# Mutating a minibinder against a bacterial ABM domain-containing protein

The target was a bacterial ABM domain-containing protein.

Target sequence: MILRLWRTRIVLARESEYQRFANERSLPMFRSQSGFLGLYFSGSGEERVVVTVWTSGSAAEALEVSPTYLSTVAAIQEQGFLRPPQSVEVLEIQGTTFPT

Starting binder sequence: GEEEEELFEELEQALEHLRRQVRRLLREAKSRELRAAIRELLRKIEMVLRRLRRRRRRGGGNSEGARRFFIRQIRAIRRLIMYYQELVEIEND

Modelled complex:
Amino acid sequence: MILRLWRTRIVLARESEYQRFANERSLPMFRSQSGFLGLYFSGSGEERVVVTVWTSGSAAEALEVSPTYLSTVAAIQEQGFLRPPQSVEVLEIQGTTFPT
Amino acid sequence: GEEEEELFEELEQALEHLRRQVRRLLREAKSRELRAAIRELLRKIEMVLRRLRRRRRRGGGNSEGARRFFIRQIRAIRRLIMYYQELVEIEND
């Protein structure tokens, strides 16, 4: 399984617009992707991290050339509330456990 | 078919968003050199948009090859926008 971390800063005064976009546009886009397993929308202060989980490296790579992803990324960038730096990290999940 | 047409529609929407973002960068940029570079990027986006719209009107043909071409263009344009956005922010600080 693959963990993908997308990081950005945001204009904090516009946090509610970011969250609305995340819930209404980004989440449906991710759900439509083959190999998508789940996500966390996370952050602190001006920092935001979208954590997505994928069945394979191929699935995570396919996201990067998905037309729906490309239009979604272009749309959120156009809103103007994102600030650099922005980054993507792709990590192999080597183990997991949850308390019961 | 209809599924492929929806994909080309998404790519057109992406280019329209990128064009609007570049138009804003051009309004914010100050130096002659940076403005000239952003104008060239805007012309590139408009050329790619015309090509995609022409392709959509005709339909058919090698849809996979056309899709890969437009995806490559969009990704290259995004990299340039990010680079120019950094330069505009530095110039305006």
């Amino acid at each position: 399984m693959i963990l993908r971390l997308w990081r950005t800063r945001i204009v904090l005064a516009r946090e509610s617009e970011y969250q609305r976009f995340a819930n209404e546009r980004s989440l449906p886009m991710f759900r439509s992707q083959s190999g998508f397993l789940g996500l966390y929308f996370s952050g602190s202060g001006e920092e935001r991290v979208v954590v997505t989980v994928w069945t394979s490296g191929s699935a995570a790579e396919a996201l990067e050339v998905s037309p729906t992803y490309l239009s979604t990324v272009a749309a959120i960038q156009e809103q103007g509330f994102l600030r650099p730096p922005q980054s993507v990290e792709v990590l192999e999940i080597q183990g997991t456990t949850f308390p019961t | 078919g209809e599924e492929e047409e929806e994909l080309f529609e998404e790519l057109e929407q992406a280019l329209e968003h990128l064009r609007r973002q570049v138009r804003r960068l051009l309004r914010e940029a100050k130096s002659r050199e940076l403005r000239a570079a952003i104008r060239e990027l805007l012309r590139k986006i408009e050329m790619v948009l015309r090509r995609l719209r022409r392709r959509r009107r005709r339909g058919g043909g090698n849809s996979e090859g056309a899709r890969r071409f437009f995806i490559r263009q969009i990704r290259a344009i995004r990299r340039l926008i990010m680079y120019y956005q950094e330069l505009v922010e530095i110039e305006n600080d």

All structures and outcomes here were computed, and none was tested in the laboratory.

## The first helix at target Ser71

The first variant, E10D, was predicted to destabilize the complex severely relative to the starting design, which served as the incumbent. Binder Glu10 had rested against target Pro67, Thr68 and Ser71 and hydrogen-bonded to Ser71. With aspartate, the binder could not be placed reliably. The charge was unchanged, so the shorter side chain may have lacked the necessary reach.

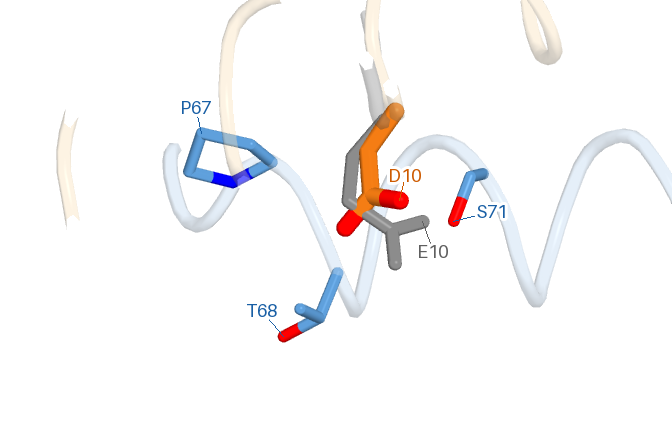
E10D overlaid on the earlier pose near target Pro67, Thr68 and Ser71, with the old side chain gray, the new one orange and target residues blue. Throughout, dashed lines are the polar contacts of just the one model drawn; the description keeps to bonds found in a majority of the models.

## The third helix at target Val65 and Leu70

I71H was predicted to destabilize the complex greatly. Ile71, on the binder's third helix, had packed against target Val65 and Leu70, while the variant had no trustworthy pose. A flat, polar histidine was probably a poor partner for these hydrocarbon side chains.

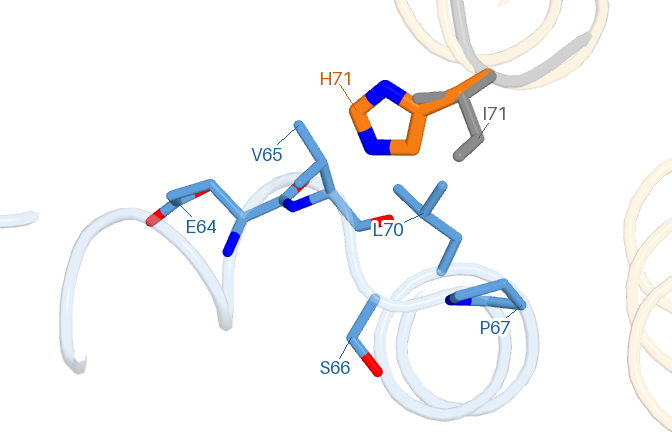
I71H overlaid on the earlier pose, with target Val65, Leu70 and their neighbors.

For I71M, the prediction was also strong destabilization, and again no binding position could be trusted. Methionine is hydrophobic but unbranched and flexible, which suggested that target Val65 and Leu70 favored isoleucine's compact shape as well as its nonpolar character.

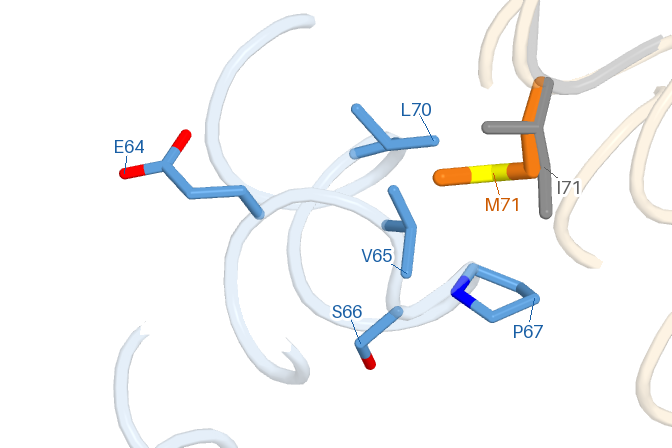
I71M overlaid on the earlier pose, with target Val65, Leu70 and their neighbors.

## Target Glu78 and the loop beyond it

H17N brought a large predicted destabilization. His17, on the binder's first helix, had lain against target Ala74, Ala75 and Glu78, with a hydrogen bond to Glu78. Asparagine can form hydrogen bonds too, but perhaps not in the required geometry; the pose was too uncertain to tell.

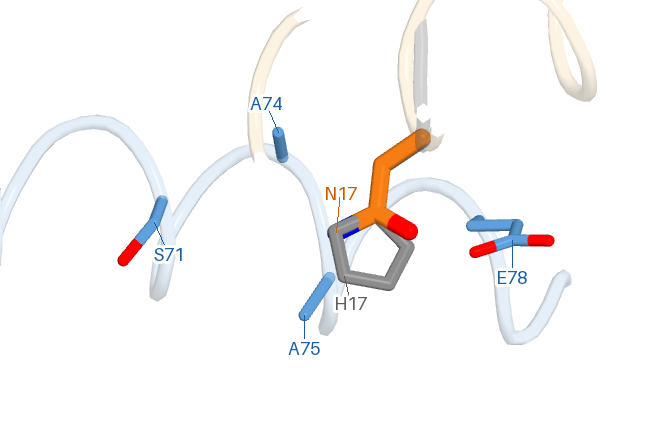
H17N overlaid on the earlier pose, with target Ser71, Ala74, Ala75 and Glu78.

E86K was predicted to leave the complex far less stable. Glu86, on the binder's third helix, had touched Pro84 in a target loop, whereas the lysine variant found no dependable placement. The charge reversal may have been unwelcome near a loop that also carried target Arg83.

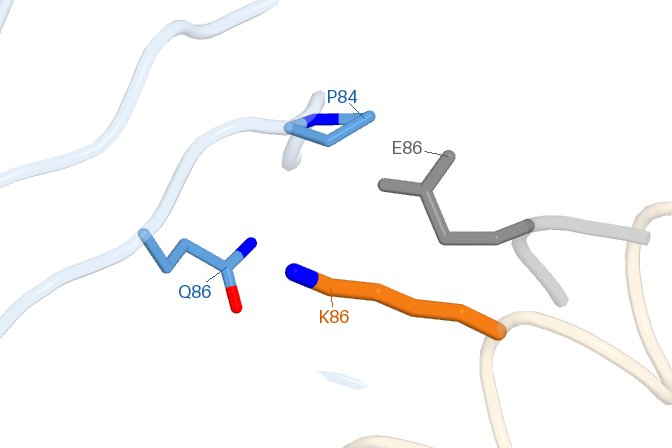
E86K with target Pro84 and Gln86.

H17S was predicted to stabilize the complex, and this variant became the incumbent. Binder Ser17 gave up histidine's contact with target Ala75 but still touched Ala74, kept the hydrogen bond to Glu78 and added one to the Ala74 backbone. A helical turn away, binder Gln21 also gained a hydrogen bond to that backbone and began packing against target Glu78. A small hydroxyl side chain plausibly let the helices settle together without sacrificing polar contact.

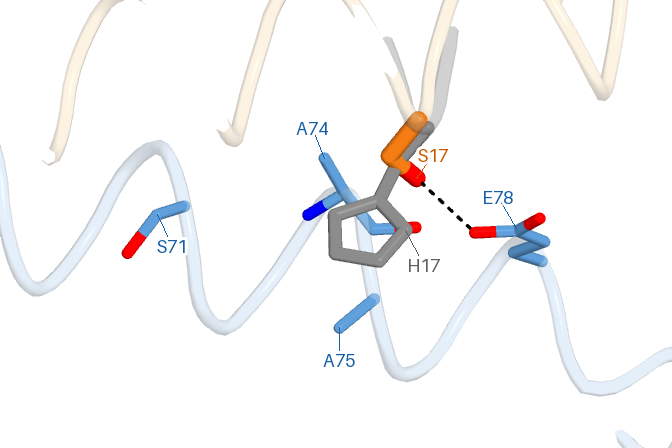
H17S with target Ser71, Ala74, Ala75 and Glu78.

## The ends of the binder's contacting helices

Made on this new incumbent, I90E was predicted to destabilize the complex. Neither residue at binder position 90, late in the third helix, touched the target consistently, so the contacts did not explain the result.

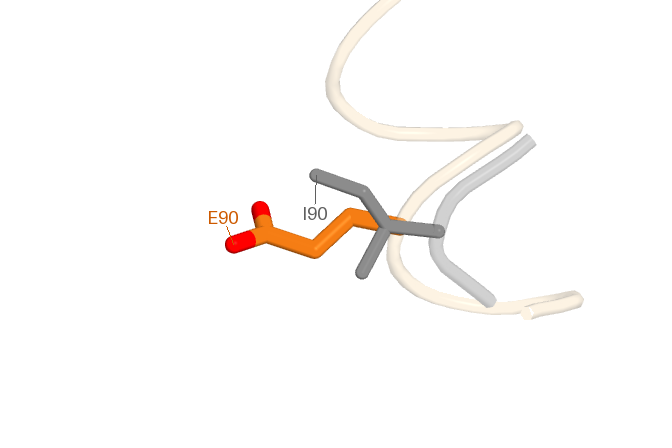
I90E, with no target residue close enough to be drawn.

With R24L, the complex was predicted to be much less stable. Arg24, on the binder's first helix, had hydrogen-bonded to the backbone of target Glu78, near the end of a target helix. Leucine made no lasting contact. Helix ends expose backbone carbonyls, which a long donor such as arginine can satisfy and leucine cannot, and this probably accounted for the loss.

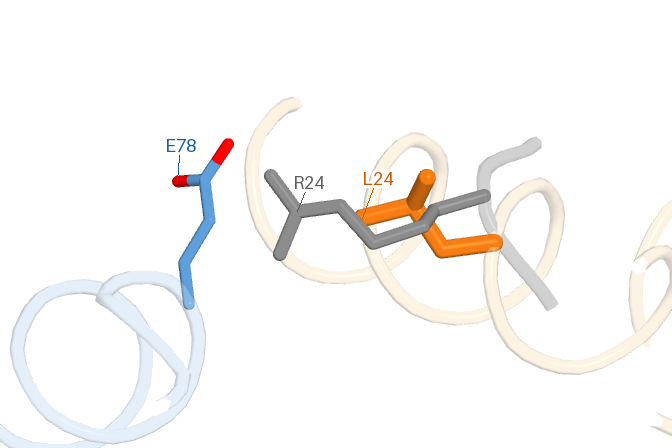
R24L with target Glu78.

E89S left predicted stability essentially unchanged, so the incumbent stayed. Glu89, on the binder's third helix, had leaned on target Pro84, and the shorter serine had no persistent partner. That contact apparently contributed little.

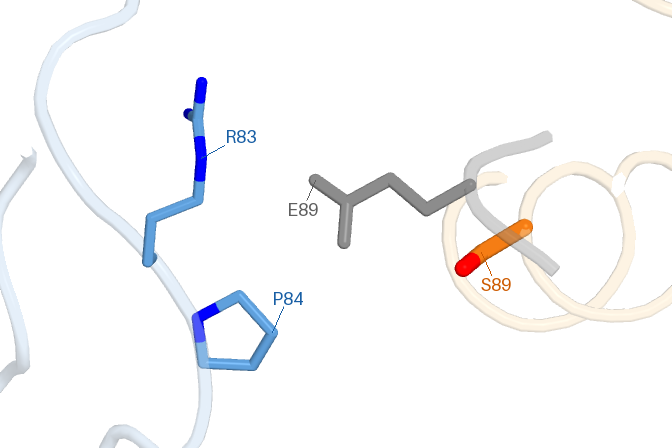
E89S with target Arg83 and Pro84.

The E86R mutation was predicted to destabilize the complex sharply. Binder Glu86 only grazed target Pro84 in the incumbent, and arginine did the same, so direct contacts offered no explanation. Together with the lysine result, this hinted that positive charge was unfavorable here, whether through the target or within the arginine-rich binder.

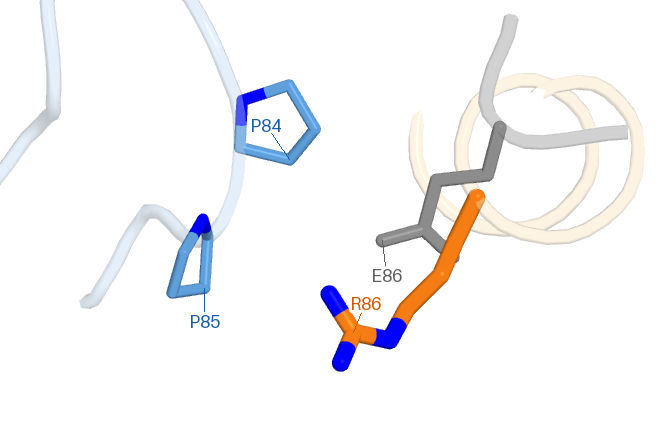
E86R with target Pro84 and Pro85.

## The first helix along target Pro67 to Glu78

S17A was predicted to be strongly destabilizing. Binder Ala17 still touched target Ala74, but without a hydroxyl it lost serine's hydrogen bonds to the Ala74 backbone and to Glu78. Small size alone therefore seemed insufficient. Given the histidine and asparagine results, the site appeared to favor a compact, precisely placed hydrogen-bonding group.

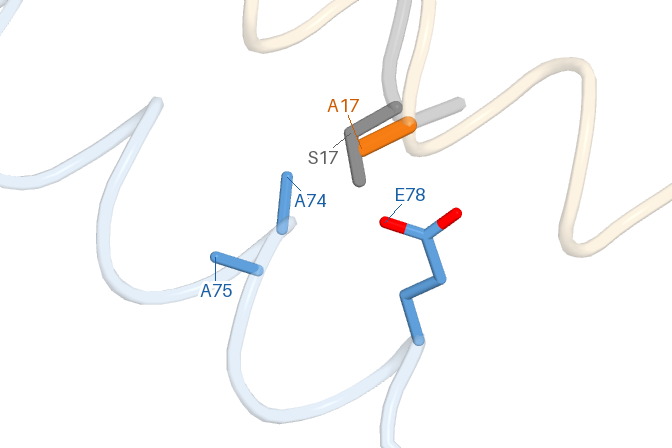
S17A with target Ala74, Ala75 and Glu78.

L7V made no appreciable difference to predicted stability and was not kept. Valine, near the start of the binder's first helix, packed against target Pro67 as leucine had, and binder Met82 picked up a contact with target Gln86. Either branched hydrophobic residue seemed adequate against the proline ring.

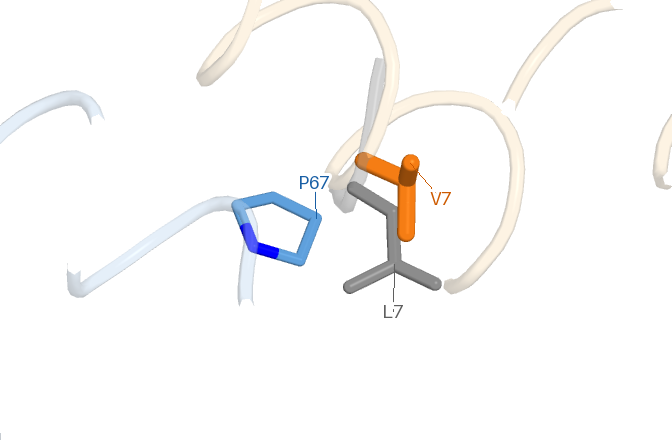
L7V with target Pro67.

A large destabilization was predicted for A14L. Binder Ala14 had sat against target Ser71, and the leucine variant yielded no credible pose. Alanine lets helices approach closely, so the extra bulk probably wedged them apart.

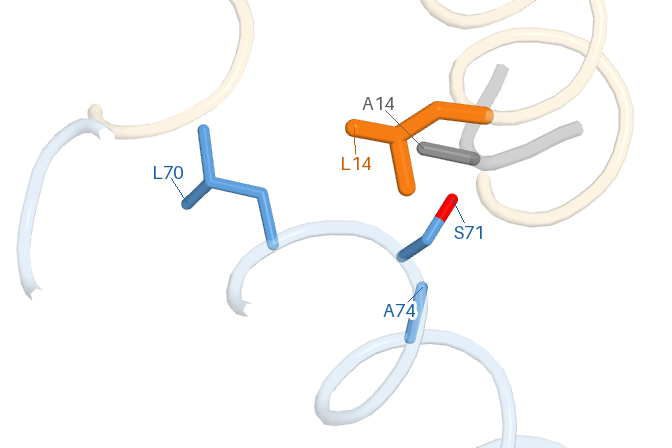
A14L with target Leu70, Ser71 and Ala74.

L11H, too, was predicted to destabilize the complex heavily. Binder Leu11 had packed against target Pro67, but with histidine the arrangement became uncertain. Burying a polar ring at this nonpolar contact was likely costly.

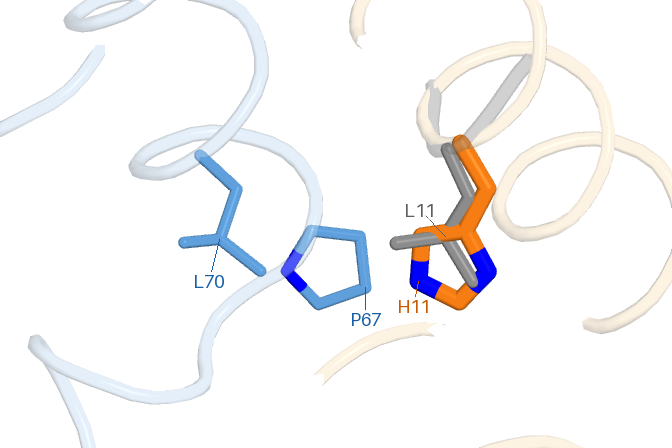
L11H overlaid on the earlier pose, with target Pro67 and Leu70.

## The third helix at target Pro84

E89M was predicted to be roughly neutral, and the incumbent was retained. Methionine touched target Pro84 just as binder Glu89 had. Acidic, small polar and hydrophobic residues had now fared alike here, suggesting a tolerant edge of the interface.

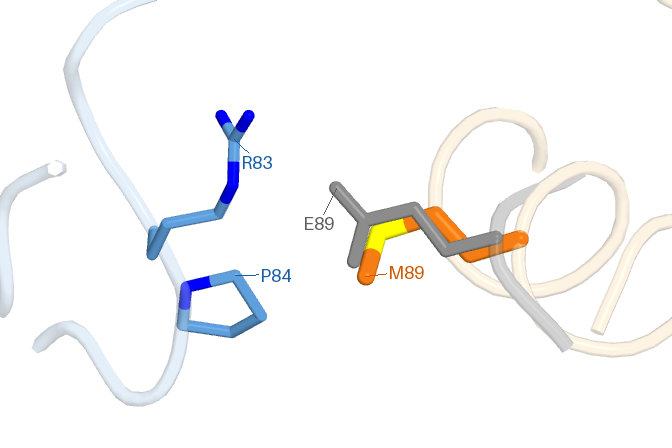
E89M with target Arg83 and Pro84.

## The first helix at target Ser71 and Gln77

E10L was predicted to destabilize the complex substantially. Leucine kept binder Glu10's contact with target Pro67 but lost the one with Thr68 and the hydrogen bond to Ser71. The binder shifted, pulling its Leu7 and Leu11 off target Pro67 and its Ala14 off Ser71. New contacts did not compensate: binder Gln21 hydrogen-bonded to target Gln77, binder Arg78 touched that same residue, and binder Arg75 formed a salt bridge with target Glu64. Taken with the aspartate result, this suggested that glutamate's length and polar tip together held the helix in register.

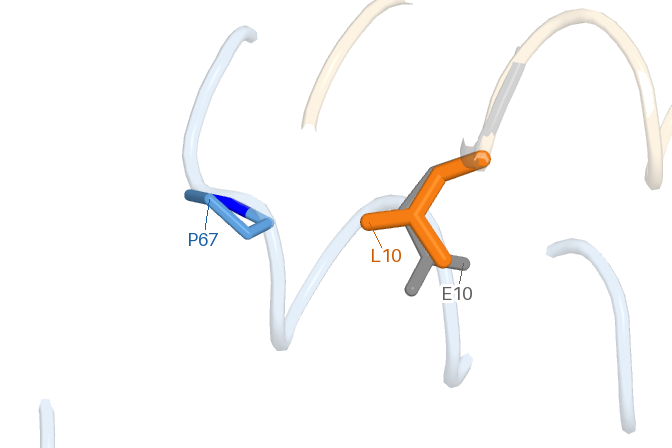
E10L with target Pro67, the old binder overlaid on the new pose.

Q21V was predicted to stabilize the complex, and it replaced the incumbent. Binder Val21 kept glutamine's packing against target Gln77 and Glu78 but could not hydrogen-bond to the Ala74 backbone, and binder Ser17 lost its bond to that backbone too. In exchange, Ser17 packed against target Glu78, binder Arg24 gained a hydrogen bond to the target Gln77 backbone, and binder Met82 touched target Gln86. Valine may have fitted more snugly against the hydrocarbon parts of the target side chains. The bonds to Ala74 seemed dispensable, pointing to Glu78 as the more important partner for Ser17.

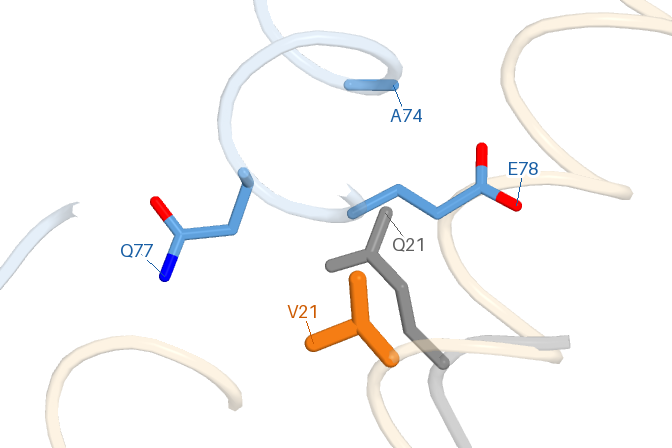
Q21V with target Ala74, Gln77 and Glu78.

## The whole interface

The best design carried H17S and Q21V. It was predicted to form a far more stable complex than the starting binder, with a confidently modelled interface.

Final binder sequence: GEEEEELFEELEQALESLRRVVRRLLREAKSRELRAAIRELLRKIEMVLRRLRRRRRRGGGNSEGARRFFIRQIRAIRRLIMYYQELVEIEND

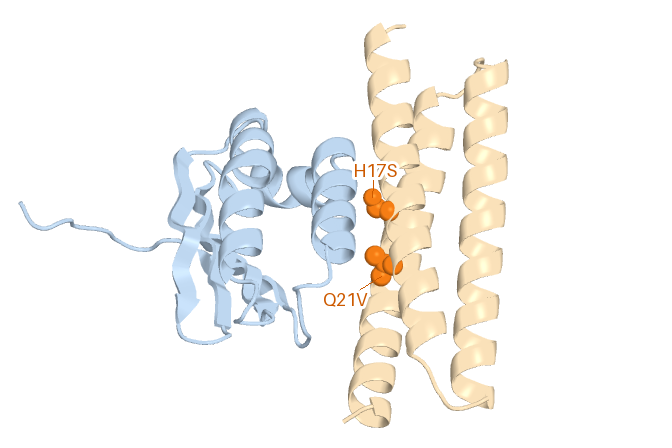
The final complex, with the target pale blue, the binder pale orange and the side chains that differ from the start shown as orange spheres.

The predictions favored a binder whose first helix tracked the target closely from Pro67 to Glu78. At the Pro67 end, they favored leucine or valine at binder position 7, leucine at 11, glutamate at 10 to reach target Ser71, and a small alanine at 14. At the Glu78 end, they favored serine at 17 to hydrogen-bond to that glutamate, a compact valine at 21, and arginine at 24 to bind the target backbone. Binder Leu18 against target Ala74 and the salt bridge from binder Arg20 to target Glu78 were present in both the starting and final designs, but were never varied.

On the binder's third helix, the predictions favored isoleucine at 71 against target Val65 and Leu70, glutamate at 86, and isoleucine at 90 despite its lack of steady contact. Position 89 was permissive, although its glutamate formed a salt bridge with target Arg83 in the final model.

The changes to avoid, by these predictions, were shortening or removing the acid at binder position 10, histidine at 11, bulk at 14, asparagine or alanine at 17, loss of the hydrogen-bond donor at 24, histidine or methionine at 71, positive charge at 86, and glutamate at 90.